# Designing an antibody Fv against a lipocalin-like protein

The target is a lipocalin-like domain-containing protein from Bacteroidales, and the sequence here may represent one domain of it. Its binding site spans a patch of strands and a loop leading into a helix.

Target sequence: MKKIALSAIALLLLSACGQELNTPLEGKWQMQQVESDGQVTTVDTIYFNFQNTLFMYQIYSPKSDSFRSEYGFNNMPDNNSIVIELTDNPVPVASFLPFTDWTEATRHYSVEKVDRKQLILKADNKKYTFRKF

Starting antibody: VH: EVQLQESGPSLVKPSQTLSLTCSVTGDSVTRRAWSWIRKFPGNKLEYMGYIAPFGDTGYHPSLKSRISITRDTSKNQYYLQLNSVTTEDTATYYCARNALEYWGQGTSVTVSS VL: DIVLTQSPATLSVTPGDSVSLSCRASQSVSNYLHWYQQKSHESPRLLIKYATTLESGIPSRFSGSGSGTDFTLSINSVETEDFGMYFCQQLYTALYTFGGGTKLEIK

Modelled complex:
């Protein structure tokens, strides 16, 4: 699993020589809600951060006034898809995943909407609505 | 091959700022988390802190008021600054890549008047 | 802070002996524990990652076991190049911590 991240990075860099992140995607996004199984849950403690090919999953804990962060890479194989891979930074991904709804280090999202104010991602029959932070 | 090399003064006077540089080859300082660790006389290791890919940092609570870790992405270097040093800061200082698989050779720093 | 307590502090052995070094965590760190060797005037060398996985290039006489709070580094048939300091390190939290070390020395 760890070796896949290095191989994927090399492949992404080669294929991404002419591929840049969408300008609206760049920056920090705060999750607002998750729709799952007909239920809408308010979630405002999760942040996705995009900077070129870099990614950060950040979770705020109000009770401890602290953050839990995991870093990785993102790429867009096409205009409607984002693939995000977490890479054991700063802690092993397996120790981070239980605080997320991810089941493995790589998540595939379809992009329903991205503009300067809103990002809407879909994966595994869930819909994630973010606002630009 | 990932290589890290510490550089900086070997002698610092009390109350001054200790400044160290880690030069990295074979990997990028923006694509991983990078750490500073020190070893005191008596073979006790202390994890000092890290700088992460987005430039954010985490510091050992006992050092938080006087430590700063920064980087220069154009030089592929990252830095340790430790303010207001005392003789208790005498140690061998190491830079290392996250999960601590790769370490520099270490640089010995003595704090003495 | 997660405190790692290593025992014994010093272990005196003859080459050929088999030994076990202990690391105990103040709270569970699951399997997020690494073992390092450090010889005089050298940098720490990663031996075992994630409690049980032998790092590439490390001799098979080294092995790791344990999870949660109790961890063991074993050396089967100690060789002369094995003498030095051994440290455990947790990476369950982003601010890592180290054990106090065990000195393996010739008897």
């Amino acid at each position: 699993m760890k070796k896949i991240a290095l191989s994927a990075i090399a492949l992404l860099l080669l294929s991404a020589c002419g591929q840049e992140l969408n300008t609206p995607l760049e920056g920090k996004w705060q999750m607002q809600q998750v729709e799952s199984d007909g239920q809408v849950t308010t979630v405002d403690t999760i942040y996705f951060n995009f900077q070129n090919t870099l990614f950060m999953y950040q979770i705020y804990s109000p009770k401890s006034d602290s953050f839990r962060s995991e870093y990785g890479f993102n790429n867009m194989p096409d205009n409607n898809s984002i693939v995000i891979e977490l890479t054991d930074n700063p802690v092993p991904v397996a120790s981070f995943l239980p605080f997320t709804d991810w089941t493995e280090a790589t998540r595939h999202y379809s992009v329903e909407k991205v503009d300067r104010k809103q990002l809407i991602l879909k994966a595994d029959n869930k819909k994630y609505t973010f606002r630009k932070f | 091959e990932v290589q890290l090399q510490e550089s900086g003064p070997s002698l610092v006077k009390p109350s001054q700022t200790l400044s160290l540089t880690c030069s990295v080859t074979g990997d990028s300082v923006t694509r991983r988390a990078w750490s500073w660790i020190r070893k005191f006389p008596g073979n006790k290791l202390e994890y000092m802190g890290y700088i992460a890919p987005f430039g954010d940092t985490g510091y050992h609570p006992s050092l938080k008021s006087r430590i700063s870790i920064t980087r220069d992405t154009s030089k592929n270097q990252y830095y340790l600054q430790l303010n207001s040093v005392t003789t208790e800061d005498t140690a061998t200082y190491y830079c290392a890549r996250n999960a601590l698989e790769y370490w520099g050779q270490g640089t010995s720093v003595t704090v003495s008047s | 802070d997660i405190v790692l307590t290593q025992s014994p502090a010093t272990l005196s052995v003859t080459p050929g002996d088999s030994v076990s070094l202990s690391c105990r965590a103040s709270q569970s760190v699951s399997n997020y524990l690494h073992w390092y060797q450090q010889k005089s005037h050298e940098s720490p060398r990663l031996l075992i990652k994630y409690a049980t996985t032998l790092e590439s290039g490390i001799p098979s006489r080294f092995s790791g076991s344990g999870s949660g709070t109790d961890f063991t580094l074993s050396i089967n048939s100690v060789e002369t190049e094995d003498f030095g300091m051994y440290f455990c390190q947790q990476l369950y939290t982003a601010l890592y911590t180290f054990g106090g070390g065990t000195k393996l020395e010739i008897k």

The target's strand patch includes N49, F50, Q51, L54, F55, M56, Y71 and F73. Its loop runs from D88 to P92, and the helix contributes A94 and S95. Antibody residues are marked VH or VL and numbered sequentially along each chain.

However plausible they seem, all the structures and binding effects here are computed, not measured. Each mutant is built from and compared with the reference, the best design so far.

## 1. What do VH R32K, VH A33T and VL Y32F do together?

Initially, VH R32 grazes target N89, and the VH A33 backbone hydrogen-bonds to that residue. VL Y32 rests on target P92, A94 and S95 and bonds to the S95 backbone.

Computed binding goes up, and this mutant becomes the reference. VH T33 keeps the backbone bond, adds further hydrogen bonding to target N89 and touches target P90. VL F32 keeps the packing without the hydrogen bond, while the VL Y92 backbone now bonds to target S95. VH K32 remains marginal. This comparison cannot assign credit to any single substitution.

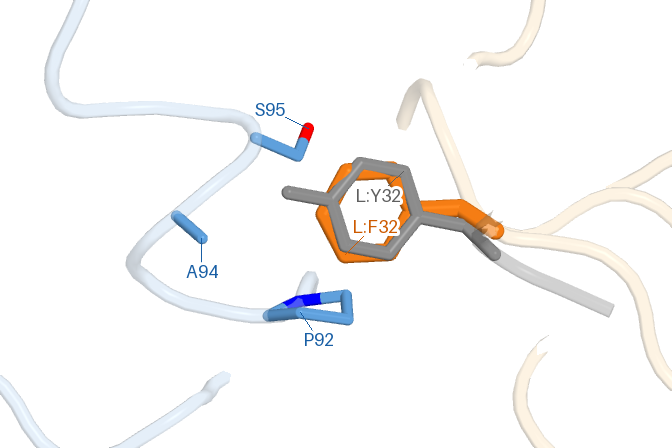
VL Y32F, with the old side chain gray, the new one orange, and target P92, A94 and S95 blue. These views use one predicted model apiece and draw its polar contacts as dashes; the text follows the consensus of the predictions, so the two can differ.

## 2. How does VL Y92M fare?

VL Y92 lies against target S95 and bonds to it through its own backbone.

Methionine sends computed binding up and is carried forward. The backbone bond survives while the packing disappears, so the contacts do not explain the gain.

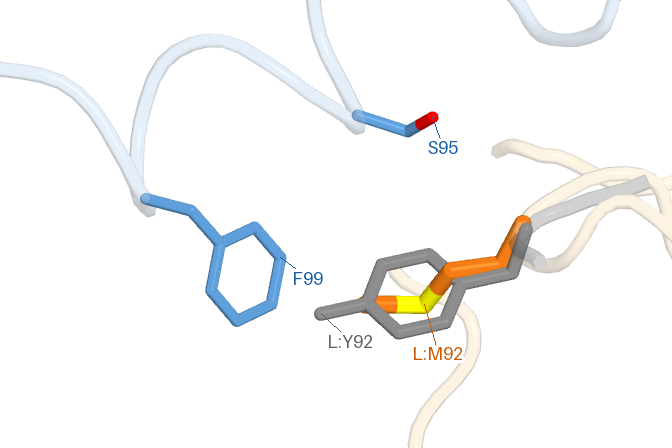
VL Y92M beside target S95 and F99.

## 3. What happens with VL T93R?

VL T93 only brushes target V91.

Computed binding goes down, and the reference stands. Arginine presses against target R68, and VL A94 loses contact with target P90. Repulsion between the neighboring positive charges is a likely cause.

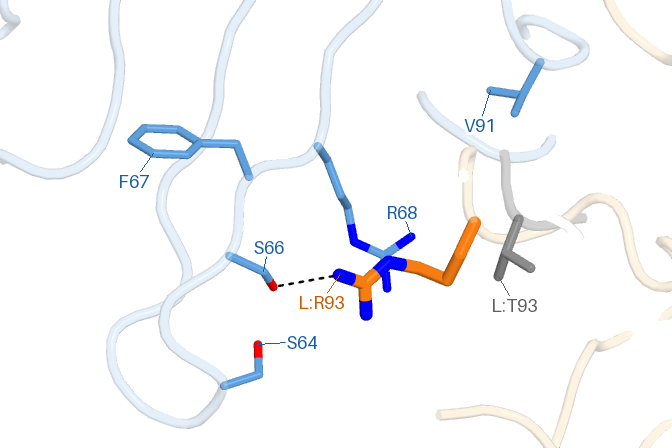
VL T93R with target residues including R68 and V91.

## 4. What is the effect of VL F32P?

The VL F32 ring covers target P92, A94 and S95.

With proline, computed binding falls sharply, and no reliable bound structure emerges. Proline probably cannot cover the same surface, and it may also distort the antibody loop.

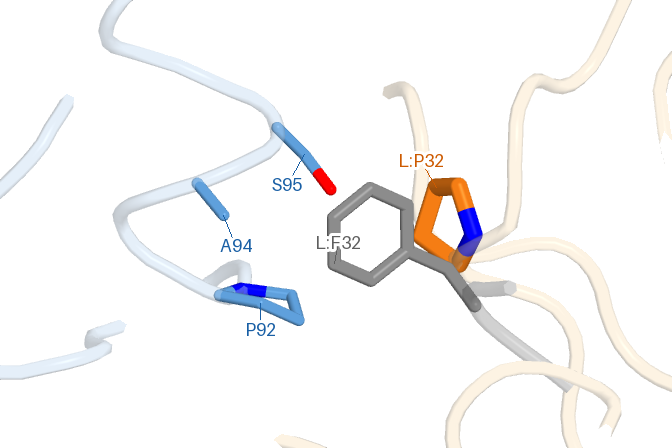
VL F32P near target P92, A94 and S95.

## 5. What does VH T33A do?

VH T33 hydrogen-bonds to target N89 and touches target P90.

Restoring the original alanine takes computed binding far down, so threonine stays. Alanine touches target N89 and keeps the backbone bond, but loses the additional bonding and the contact with target P90. VH Y50 and VH N98 now meet that proline, evidently without compensating. This isolated reversal suggests that threonine's hydroxyl and methyl groups suit the target loop.

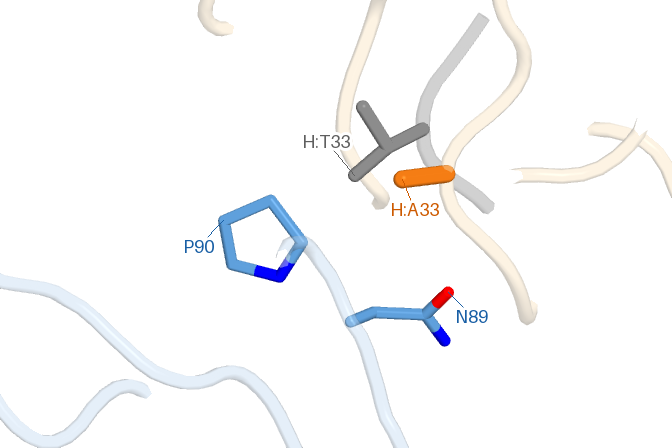
VH T33A beside target N89 and P90.

## 6. How do VH T33I, VL F32W and VL Y50R combine?

VH T33 engages target N89 and P90. VL F32 covers target P92, A94 and S95, and VL Y50 also leans on target P92.

Computed binding drops steeply, and the mutant is set aside. Its placement is uncertain. The lost hydroxyl, larger ring or added charge could each be responsible.

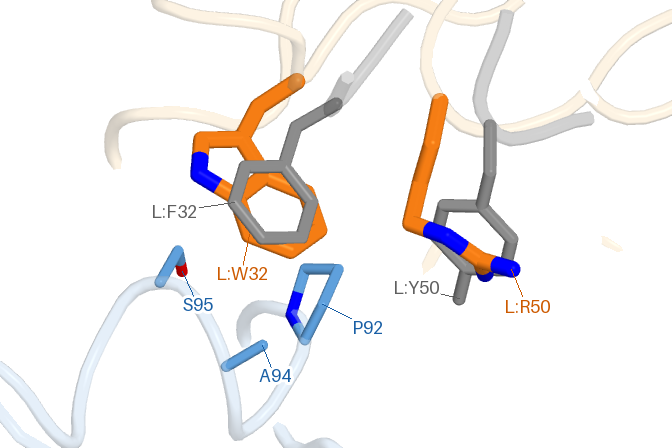
VL F32W and VL Y50R with target P92, A94 and S95.

## 7. What follows from VL F32S?

VL F32 spans target P92, A94 and S95, where loop meets helix.

Serine brings computed binding down heavily, so phenylalanine remains. The serine hydrogen-bonds to target S95, and VH F54 gains contact with target F50, but the packing at the helix is gone. A small polar group seems a poor replacement for broad aromatic coverage.

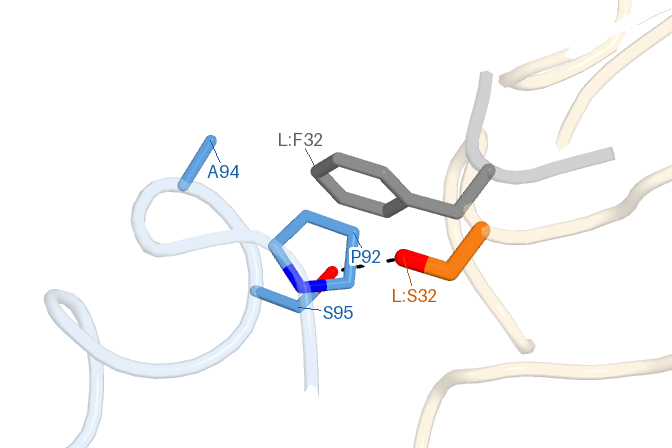
VL F32S alongside target P92, A94 and S95.

## 8. What comes of VH F54I, VH D56Y and VH N98A?

VH F54 nestles among target N49, Q51, L54, F55, M56 and Y71. VH D56 touches and hydrogen-bonds to target Y71, while VH N98 only skims target D88 and N89 in this reference.

Computed binding goes far down, and none of these substitutions is kept. The modelled complex is too uncertain to interpret, and the individual effects cannot be separated.

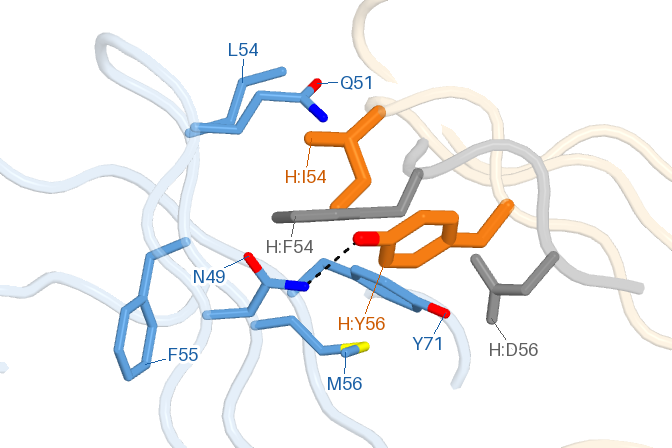
VH F54I and VH D56Y with target N49, Q51, L54, F55, M56 and Y71.

## 9. How does VH F54Y behave?

This substitution adds a hydroxyl to the ring lying among target L54, F55, M56, Y71 and their neighbors.

The result is a large fall in computed binding, leaving the reference unchanged. No dependable arrangement is predicted. The hydroxyl may be hard to accommodate in this largely nonpolar patch.

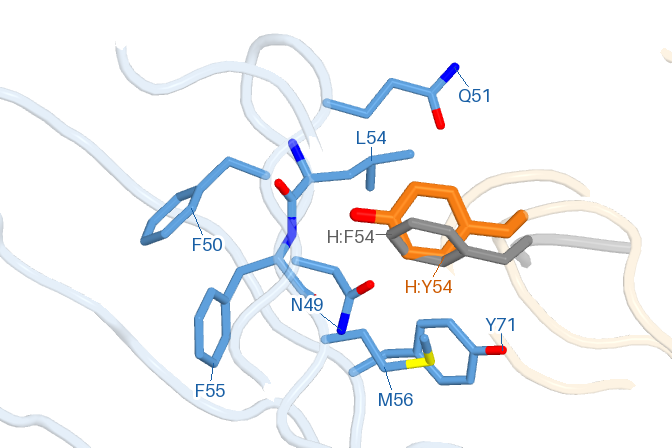
VH F54Y among target residues including L54, F55, M56 and Y71.

## 10. What does VL L91K change?

VL L91 sits against target P92.

Computed binding plunges, so leucine is retained. Lysine reaches target V91 and P92, but VH T33 loses its backbone bond to target N89 and its contact with target P90. VH D56 also stops packing against target Y71. A charge beside nonpolar residues may be costly and shift the wider interface.

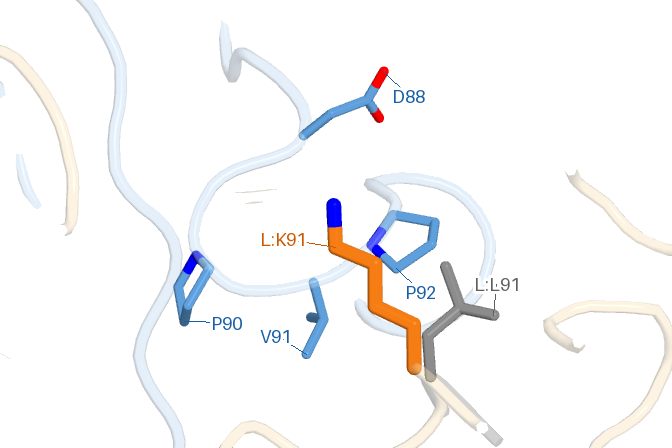
VL L91K near target D88, P90, V91 and P92.

## 11. What happens with VH F54W?

VH F54 contacts the target's strand patch, including N49, Q51, M56 and Y71.

Tryptophan drives computed binding sharply down and is discarded. The antibody cannot be placed with confidence, perhaps because the fused rings are too bulky here.

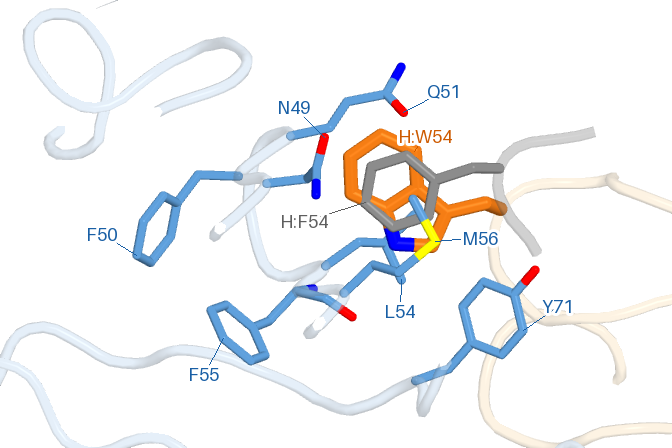
VH F54W with target residues including N49, Q51, M56 and Y71.

## 12. How does VH F54I fare alone?

VH F54 touches target N49, Q51, L54, F55, M56 and Y71.

Computed binding goes down, though less than with tyrosine or tryptophan, and the reference holds. Isoleucine loses target Q51 and L54 but keeps the rest. Its nonpolar character probably suits the patch, but it lacks the ring's reach.

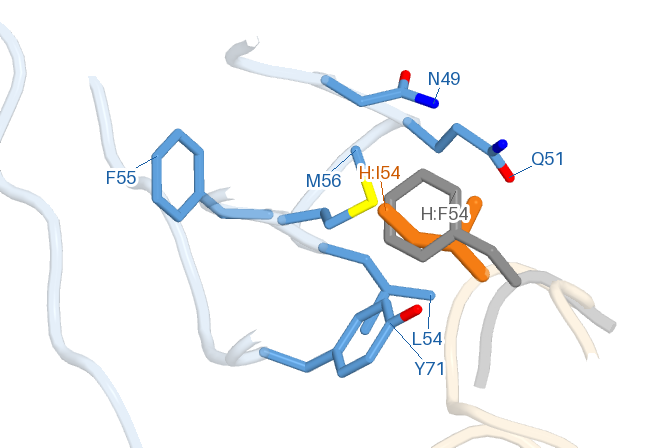
VH F54I beside target N49, Q51, L54, F55, M56 and Y71.

## 13. What do VH A52Y, VH F54I and VL M92N produce?

VH A52 touches target Y71, VH F54 occupies the strand patch, and the VL M92 backbone bonds to target S95.

Together the substitutions send computed binding far down and are dropped. There is no trustworthy bound structure. Because VH F54I alone costs less, one or both of the others probably add to the loss.

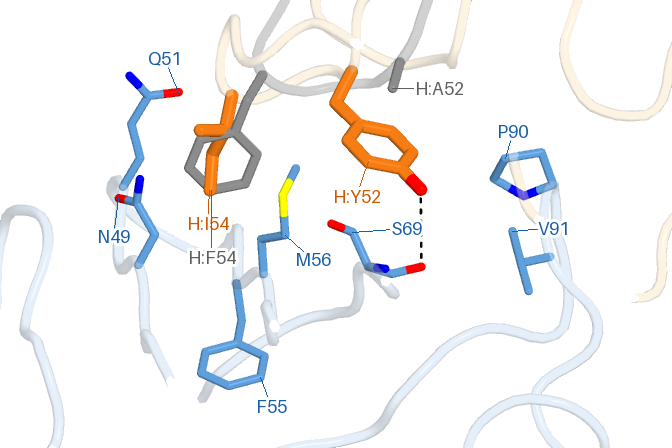
VH F54I and VH A52Y with target residues including N49, M56, S69 and P90.

## 14. What is the effect of VH A99L?

VH A99, in the third heavy-chain binding loop, has no consistent contact with the target.

Computed binding goes up sharply, making this mutant the reference. Leucine rests against target D88, V91 and P92. VH N98 also bonds to the target D88 backbone, and VH F54 reaches target F50. The longer nonpolar side chain likely fills unused space and steadies the interface.

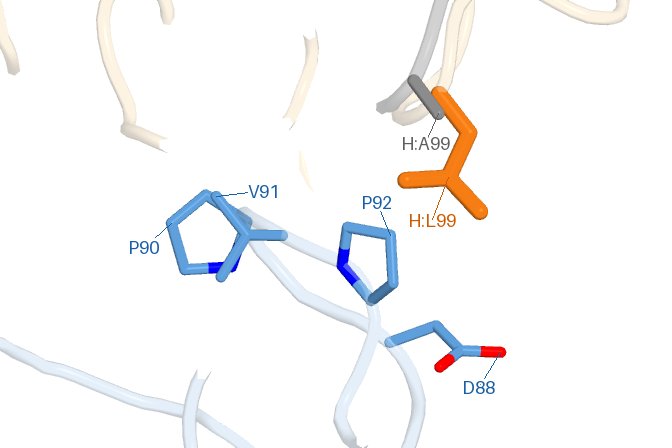
VH A99L alongside target D88, P90, V91 and P92.

## 15. How does VH F54Y behave in the new reference?

VH F54 now touches target F50 as well as N49, Q51, L54, F55, M56 and Y71.

Again computed binding falls steeply, and phenylalanine stays. Tyrosine hydrogen-bonds to the backbone of target N49, Q51 and L54 but loses target F50. Those bonds may not repay the cost of stripping water from the hydroxyl and making room for it.

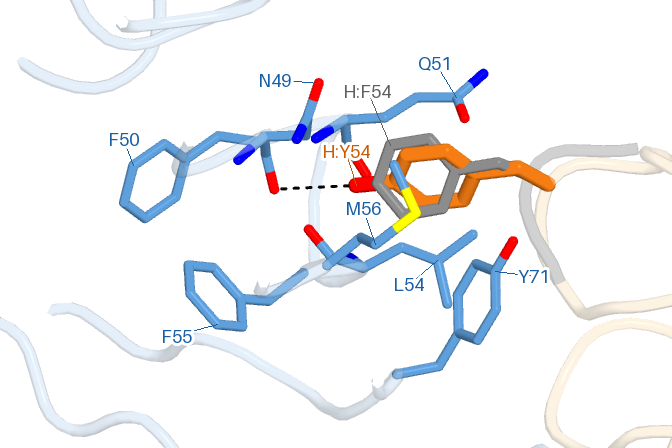
VH F54Y with target residues including N49, F50, Q51 and L54.

## The resulting design and its lessons

The best design is mutant 14, carrying VH R32K, VH A33T, VH A99L, VL Y32F and VL Y92M. Its computed binding is far above that of the starting antibody, and its interface is predicted with confidence.

Final antibody: VH: EVQLQESGPSLVKPSQTLSLTCSVTGDSVTRKTWSWIRKFPGNKLEYMGYIAPFGDTGYHPSLKSRISITRDTSKNQYYLQLNSVTTEDTATYYCARNLLEYWGQGTSVTVSS VL: DIVLTQSPATLSVTPGDSVSLSCRASQSVSNFLHWYQQKSHESPRLLIKYATTLESGIPSRFSGSGSGTDFTLSINSVETEDFGMYFCQQLMTALYTFGGGTKLEIK

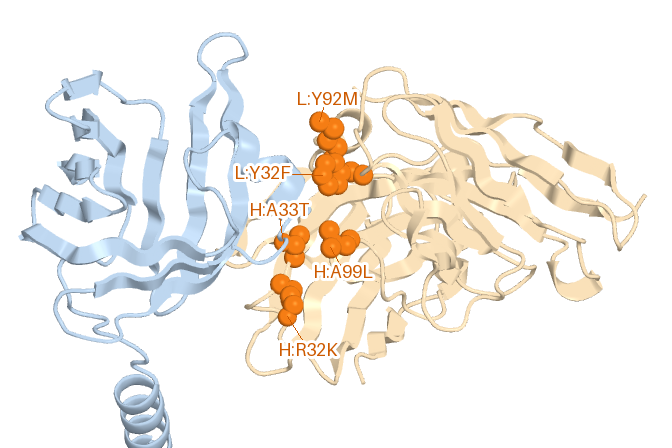
The final complex, with the target pale blue, the antibody pale orange and side chains that differ from the start as orange spheres.

On the target's strand patch, the predictions favor phenylalanine at VH 54 over branched, larger or hydroxyl-bearing alternatives. VH A52, VH P53 and VH D56 accompany it around target Y71, although none is tested alone.

Along the target loop, they favor a small hydrogen-bonding threonine at VH 33, facing target N89 and P90, and nonpolar leucines at VH 99 and VL 91 around target P92. At the helix, they favor the flat ring of VL F32, with methionine preferred to tyrosine at VL 92.

The predictions argue against positive charge at VL 93 near target R68, lysine at VL 91, and small residues at VL 32. Overall, they favor keeping well-fitted nonpolar packing over trading it for new hydrogen bonds.